# Shaping a minibinder against ArsC

A lone cysteine marks this site on the archaeal protein ArsC, sitting in a loop with an aspartate close by on either side. Basic side chains and a hydrophobic patch fill out the surface offered to a 94-residue minibinder. Every structure here is modelled, and every verdict on binding is a prediction, not a measurement.

Target sequence: MKILFICKHNKFRSKVSESIFNQLNKNKKILAESAGLIGSDHPTPESVVNVLMEKGYDLKDRIARRVDSSKINNYDLLVIVADNVDPAFFKNSFNGEIIWWKITDCIDTDIPGIRKRVDEIEEKVKVLARGFN

Starting binder: QTKKELRKEFLKSFKKLVKQAKKVQKKIKKVSKGKPPPSTFDGYNDEEDELEIELFMLIMQMFESFYDFKQEMGDDEIPQSLYNIVYNALDSLN

At the start, binder loop residues S39 to D42 run alongside target D105 to D108, while the binder's second helix stretches from target K8 past L37 and F89 to S70. Each variant is made from, and compared with, the template, meaning the best design so far. Its edits carry forward only if it becomes the new template.

## The loops and helices 2 and 3

Can the D76E variant out-bind the template in the model?

Result: No, it ties. This loop position makes no lasting contact with the target as either aspartate or glutamate, so the longer acid seems to have nothing to reach.

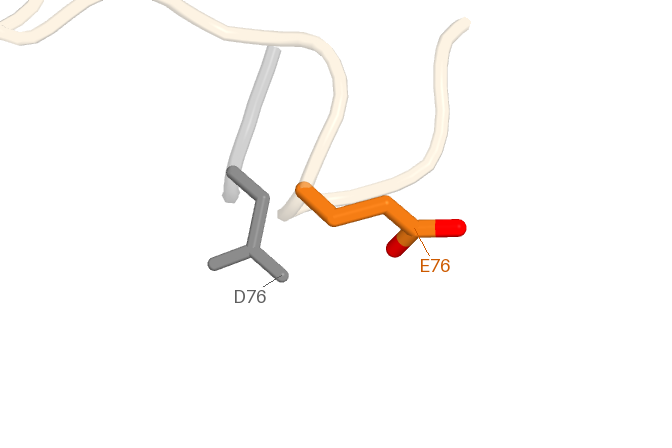
D76E, with the old side chain gray and the new one orange; target residues, blue in close-ups, are too distant to appear here. Dashes in these pictures mark polar contacts in a single prediction; some don't hold up in repeat predictions, and the text doesn't count them.

Is the S39H/D42R variant predicted to be a weaker or stronger partner for the target?

Result: Weaker, it appears. In the template's loop, S39 forms a backbone hydrogen bond with target D108, while D42 makes a salt bridge with target R13 and hydrogen bonds with target N84 and D105. Arginine would plausibly repel R13, but the variant cannot be placed reliably, and neither edit is tested alone.

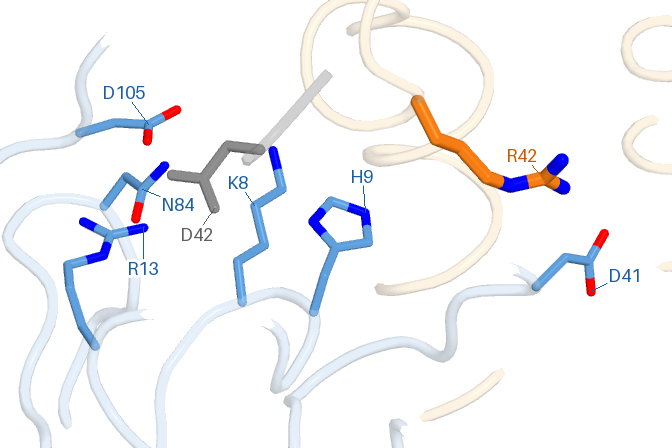
D42R, with the variant laid onto the template's pose, among target K8, H9, R13, N84 and D105.

Is the I53F/I59F/F63R variant a stronger binder in the model?

Result: No, it's predicted to be weaker. Along helix 2, I53 rests against target F89, I59 grazes target S69, and F63 covers target S69 and S70. The edits add bulk and a charge to this face, but the variant's position is too uncertain to show which matters.

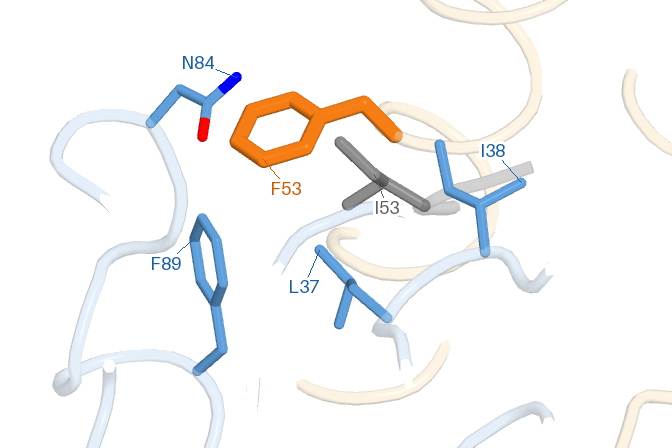
I53F beside target L37, I38, N84 and F89.

Does I59M/L90F impair predicted binding to the target?

Result: No, it improves it, and this variant becomes the template. M59 only brushes target S69, as isoleucine does. On helix 3, however, binder F90 reaches target S70, where leucine has no consistent contact. Binder M60 also gains contact with target F90, and binder F63 with target I72. The larger ring probably extends the interface, though the edits cannot be credited separately.

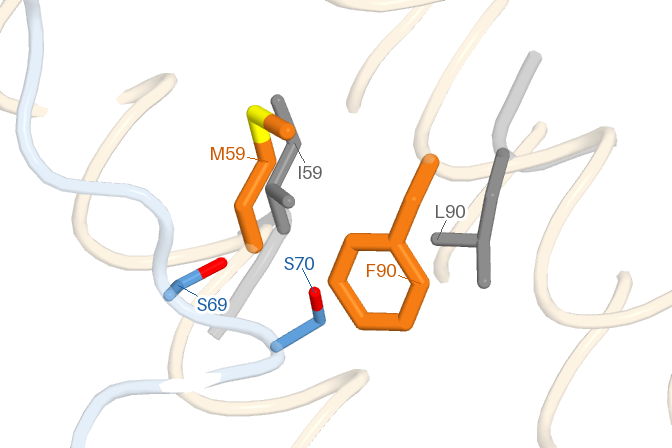
L90F and I59M near target S69 and S70.

Can the F41W/F63K variant be expected to out-bind the template?

Result: No, it falls far short. Binder F41 nestles in a largely hydrophobic pocket of target F12, P45, V48, C106, D108 and I114, while binder F63 lies against target S69, S70, I72, N73 and S93. Tryptophan may overfill the pocket, but lysine could also contribute, and no dependable structure settles the matter.

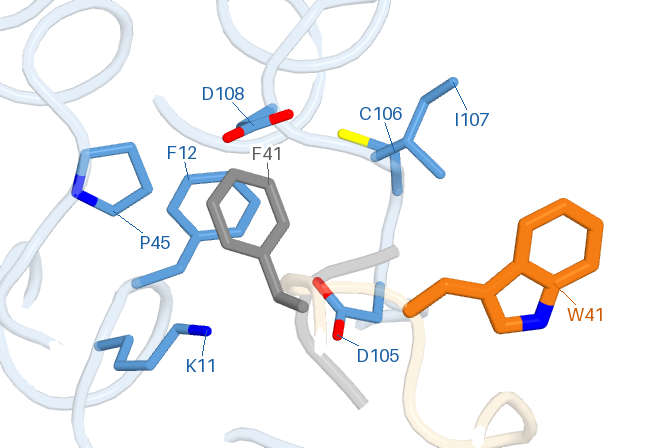
F41W among target K11, F12, P45 and D105 to D108.

Is the S39K variant modelled as a weaker or stronger partner?

Result: Apparently neither. Lysine keeps the hydrogen bond to target D108, which joins backbone to backbone and so probably asks little of the side chain. Binder D42 loses a backbone bond to target K8, and binder D49 its contact with target I38, at no evident cost.

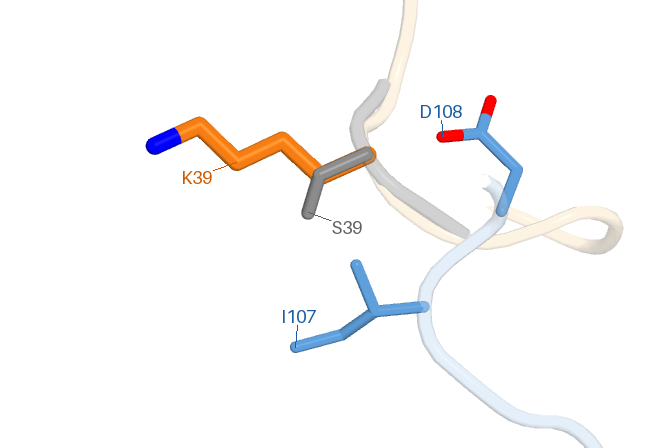
S39K next to target I107 and D108.

Is the M60L/F63A/E64Q variant predicted to be a stronger binder?

Result: Yes, stronger, and all three helix 2 edits enter the template. L60 keeps methionine's contacts with target S69 and F90 and adds target I72 and S93. A63 gives up most of the ring's contacts, while Q64 settles against target S93, which glutamate only skims. Branched leucine may fit better beside a small neighbour, and removing a charge may ease close approach, but the gain belongs to the set.

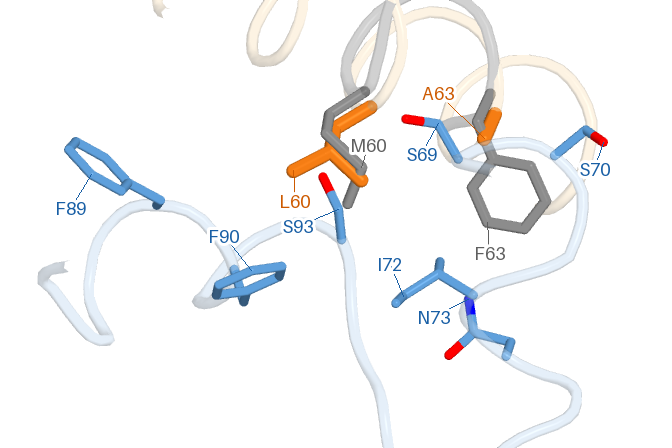
M60L and F63A facing target S69, S70, I72, N73, F89, F90 and S93.

Does F41Y/D42S/I53L impair binding in the model?

Result: Yes, predicted binding is severely impaired. Tyrosine brings a hydroxyl to the hydrophobic pocket, serine removes the charge that pairs with target R13, and leucine reshapes the side chain facing target F89. Any of these could hurt, and the model offers no trustworthy arrangement to distinguish them.

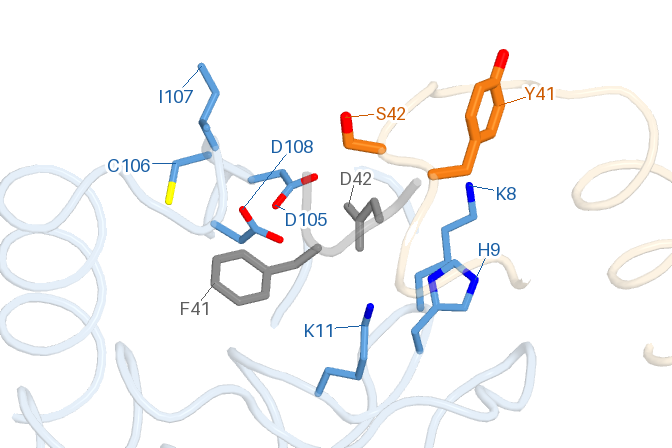
F41Y and D42S, with the variant laid onto the template's pose, near target K8, H9, K11 and D105 to D108.

## Helix 1 and the middle of helix 2

Can the T2S variant out-bind the template in the prediction?

Result: No, it ties. Position 2, at the start of helix 1, has no stable contact with the target before or after losing its methyl group.

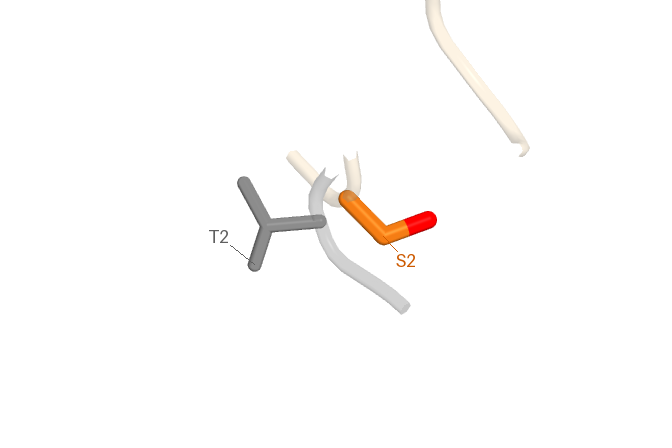
T2S, with no target residue near enough to draw.

Is the F56L variant expected to be a weaker or stronger partner?

Result: Much stronger, it appears, and it becomes the template. Both side chains touch target L37 and V67, but leucine meets target F89 in place of target F90. Binder I53 now reaches target L37, and binder L60 reaches target F89. The smaller side chain seems to let helix 2 seat more snugly on the hydrophobic patch, even though L60 leaves target S93 and binder F41 loses a backbone bond to target H9.

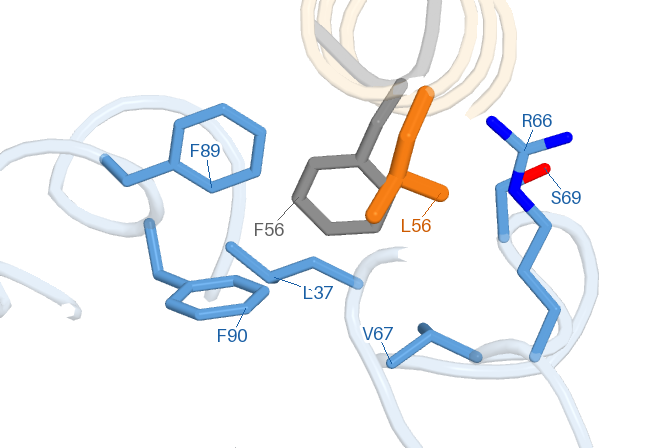
F56L among target L37, R66, V67, S69, F89 and F90.

Is the Q64K/S65A variant a stronger binder in the model?

Result: No, it is predicted to bind about as well. K64 leans on target S93 as glutamine does, and position 65 stays clear of the target. Position 64 evidently accepts more than one long, polar side chain.

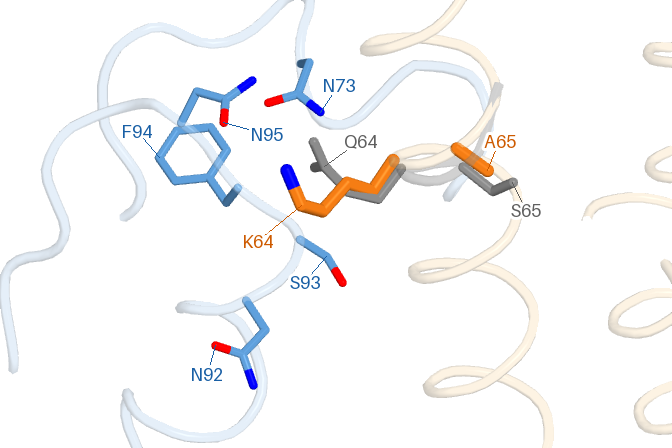
Q64K and S65A near target N73 and N92 to N95.

## The contact loop and helix 2

Does T40F/D42Y impair modelled binding to the target?

Result: Yes, it is badly impaired. In the template, T40 hydrogen-bonds to target D105 and touches target C106 and I107, while D42 links target K8, H9, R13, N84 and D105. Neither aromatic replacement holds on to the target. Binder S39 also loses its bond to target D108, and binder F41 slips from target F12 and P45, suggesting that the bulky pair dislodges the loop.

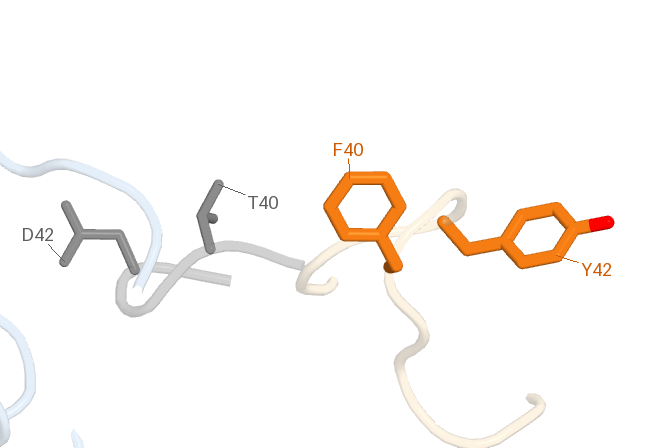
D42Y and T40F, with the template laid onto the new pose and no target residue close enough to draw.

Can the D42I/M59N variant be expected to out-bind the template?

Result: No, it falls far short. N59 grazes target S69 as methionine does, but I42 trades aspartate's whole polar network for a contact with target C106. Binder S39 and T40 lose their hydrogen bonds to target D108 and D105 too. D42I is the likelier cause, since a hydrocarbon side chain can neither pair with a charge nor accept hydrogen bonds.

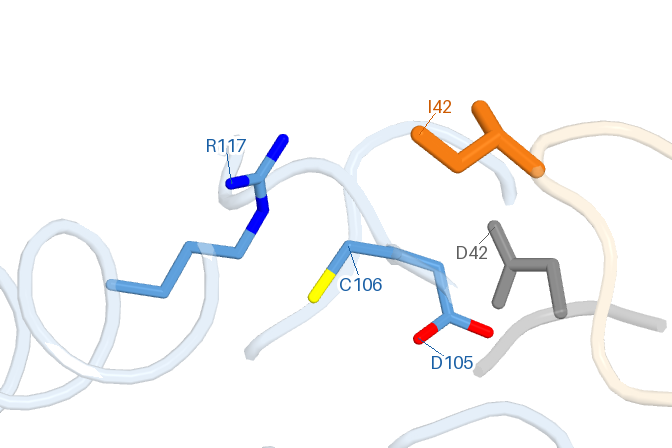
D42I, with the template laid onto the new pose, near target D105, C106 and R117.

On the present template, is the S39K variant a weaker or stronger predicted partner?

Result: Apparently neither. The backbone bond to target D108 again survives, and binder F41 regains its backbone bond to target H9 without clear benefit. This supports a mainly backbone role for position 39.

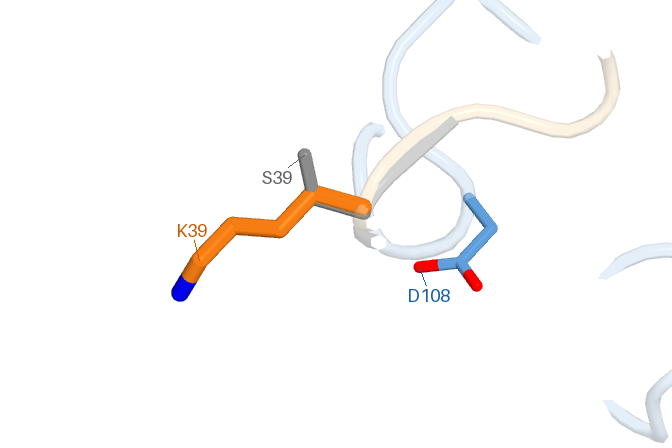
S39K beside target D108.

## The acidic stretch of helix 2 and its neighbours

Is the L56M/M59Q variant predicted to be a stronger binder?

Result: No, it binds about as well in the model. Flexible M56 keeps leucine's contacts and adds target R66, to which Q59 now hydrogen-bonds. Binder E52 meanwhile loses its salt bridge with that arginine, so gains and losses may cancel.

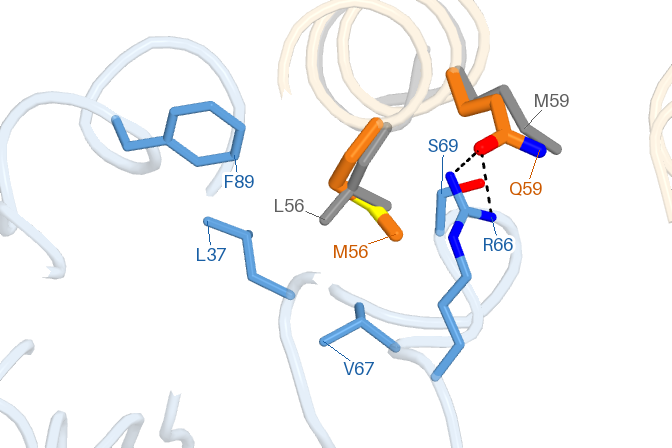
L56M and M59Q facing target L37, R66, V67, S69 and F89.

Does E52D/M57F/Q64L impair predicted binding?

Result: Yes, it is greatly impaired. The shorter D52 still touches target I38 but loses both the salt bridge and the backbone hydrogen bond with target R66. F57 and L64 keep their respective partners, target F89 and S93. In the loop, binder D42 swaps its backbone bonds to target K8 and H9 for other contacts with H9. Lost reach at 52 or added bulk at 57 may shift the binder, but no edit is isolated.

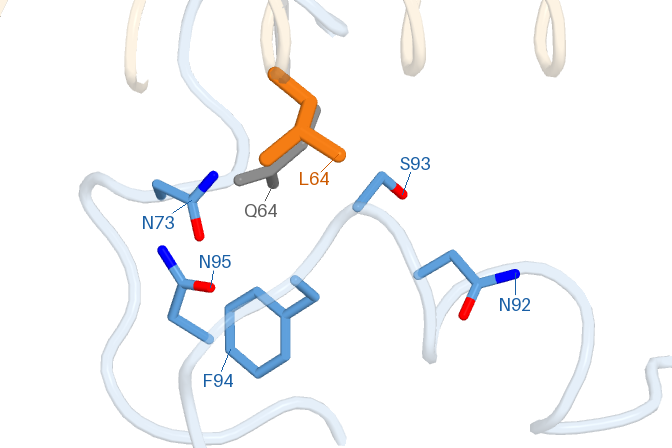
Q64L near target N73 and N92 to N95.

Can the D49E/I53S variant out-bind the template in the model?

Result: No, it falls short by a wide margin. E49 keeps aspartate's charge yet loses the salt bridge with target K8. Small, polar S53 hardly reaches target L37, I38 and F89, all of which isoleucine presses against. Binder S39 and T40 also lose their hydrogen bonds to target D108 and D105, suggesting that this part of the helix helps position the loop.

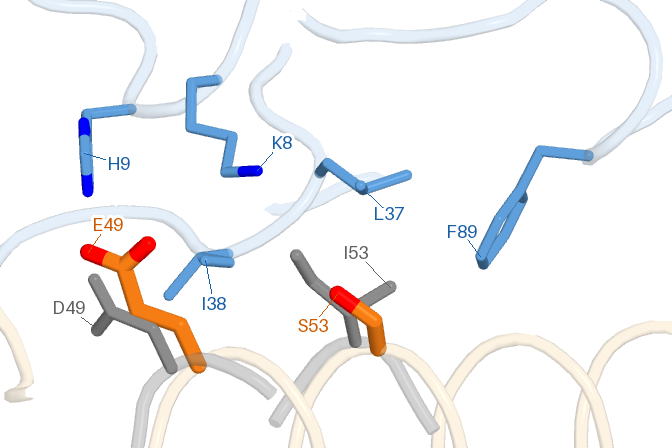
D49E and I53S among target K8, H9, L37, I38 and F89.

Is the D49Y/I53L variant modelled as a weaker or stronger partner?

Result: Much weaker, it appears. Y49 lies against target K8 and I38 but has no charge for a salt bridge. L53 keeps target L37 and F89 while losing target I38. The same loop hydrogen bonds break, so packing alone seems a poor substitute for the charge pair.

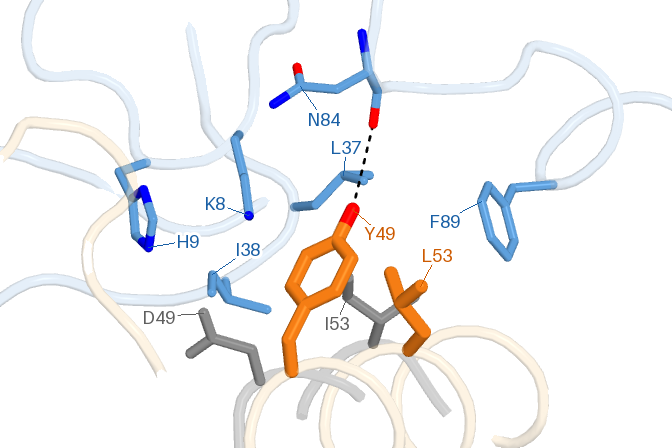
D49Y and I53L among target K8, H9, L37, I38, N84 and F89.

Is the D49Y/Q64Y variant expected to be a stronger binder?

Result: No, it's predicted to be far weaker. Y64 touches target N92 as well as S93, and binder Y44 gains target H9 and I38. But the salt bridge to target K8 vanishes again, along with the same S39 and T40 bonds. Because I53 is unchanged this time, the recurring damage points toward the loss of D49, although that position is never edited alone.

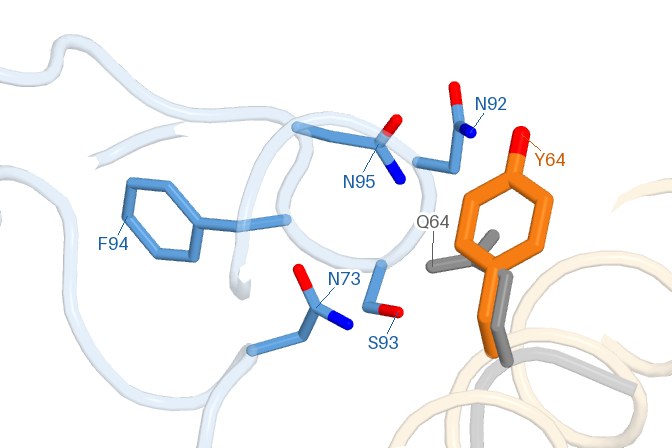
Q64Y near target N73 and N92 to N95.

## The whole interface

The best design carries F56L, I59M, M60L, F63A, E64Q and L90F. It is predicted to bind far better than the starting binder, and its interface is modelled with confidence.

Final binder: QTKKELRKEFLKSFKKLVKQAKKVQKKIKKVSKGKPPPSTFDGYNDEEDELEIELLMLMLQMAQSFYDFKQEMGDDEIPQSLYNIVYNAFDSLN

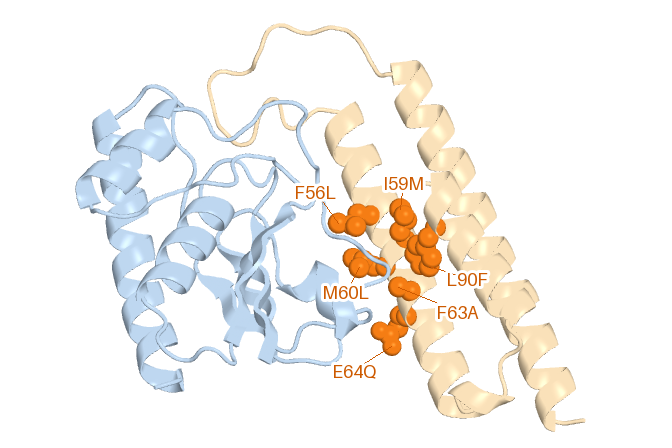
The final complex, with the target pale blue, the binder pale orange and side chains that differ from the start as orange spheres.

The predictions favor a loop held by precise polar contacts and a helix that fits closely against the hydrophobic patch. In the loop, that means T40 bonding to target D105, F41 filling the pocket by target F12 and C106, and D42 pairing with target R13. On helix 2, they favor a short acid at 49 for target K8 and a longer one at 52 for target R66, although a variant with other contacts to R66 ties without that salt bridge.

Over target L37, V67, F89 and F90, medium-sized aliphatic side chains fare best: I53, leucine or methionine at 56, M57 and L60. F56L is the only gain traced to a single edit. Alanine at 63 and phenylalanine at binder position 90 belong to favorable combinations, while positions 2, 39, 59, 64, 65 and 76 tolerate at least some change.

The predictions argue against replacing D42 or D49, enlarging F41, or putting phenylalanine at 56. Every variant that alters I53 also fares worse. Apart from position 56, these cautions rest on combined edits, so they are inferences about which side chains matter most.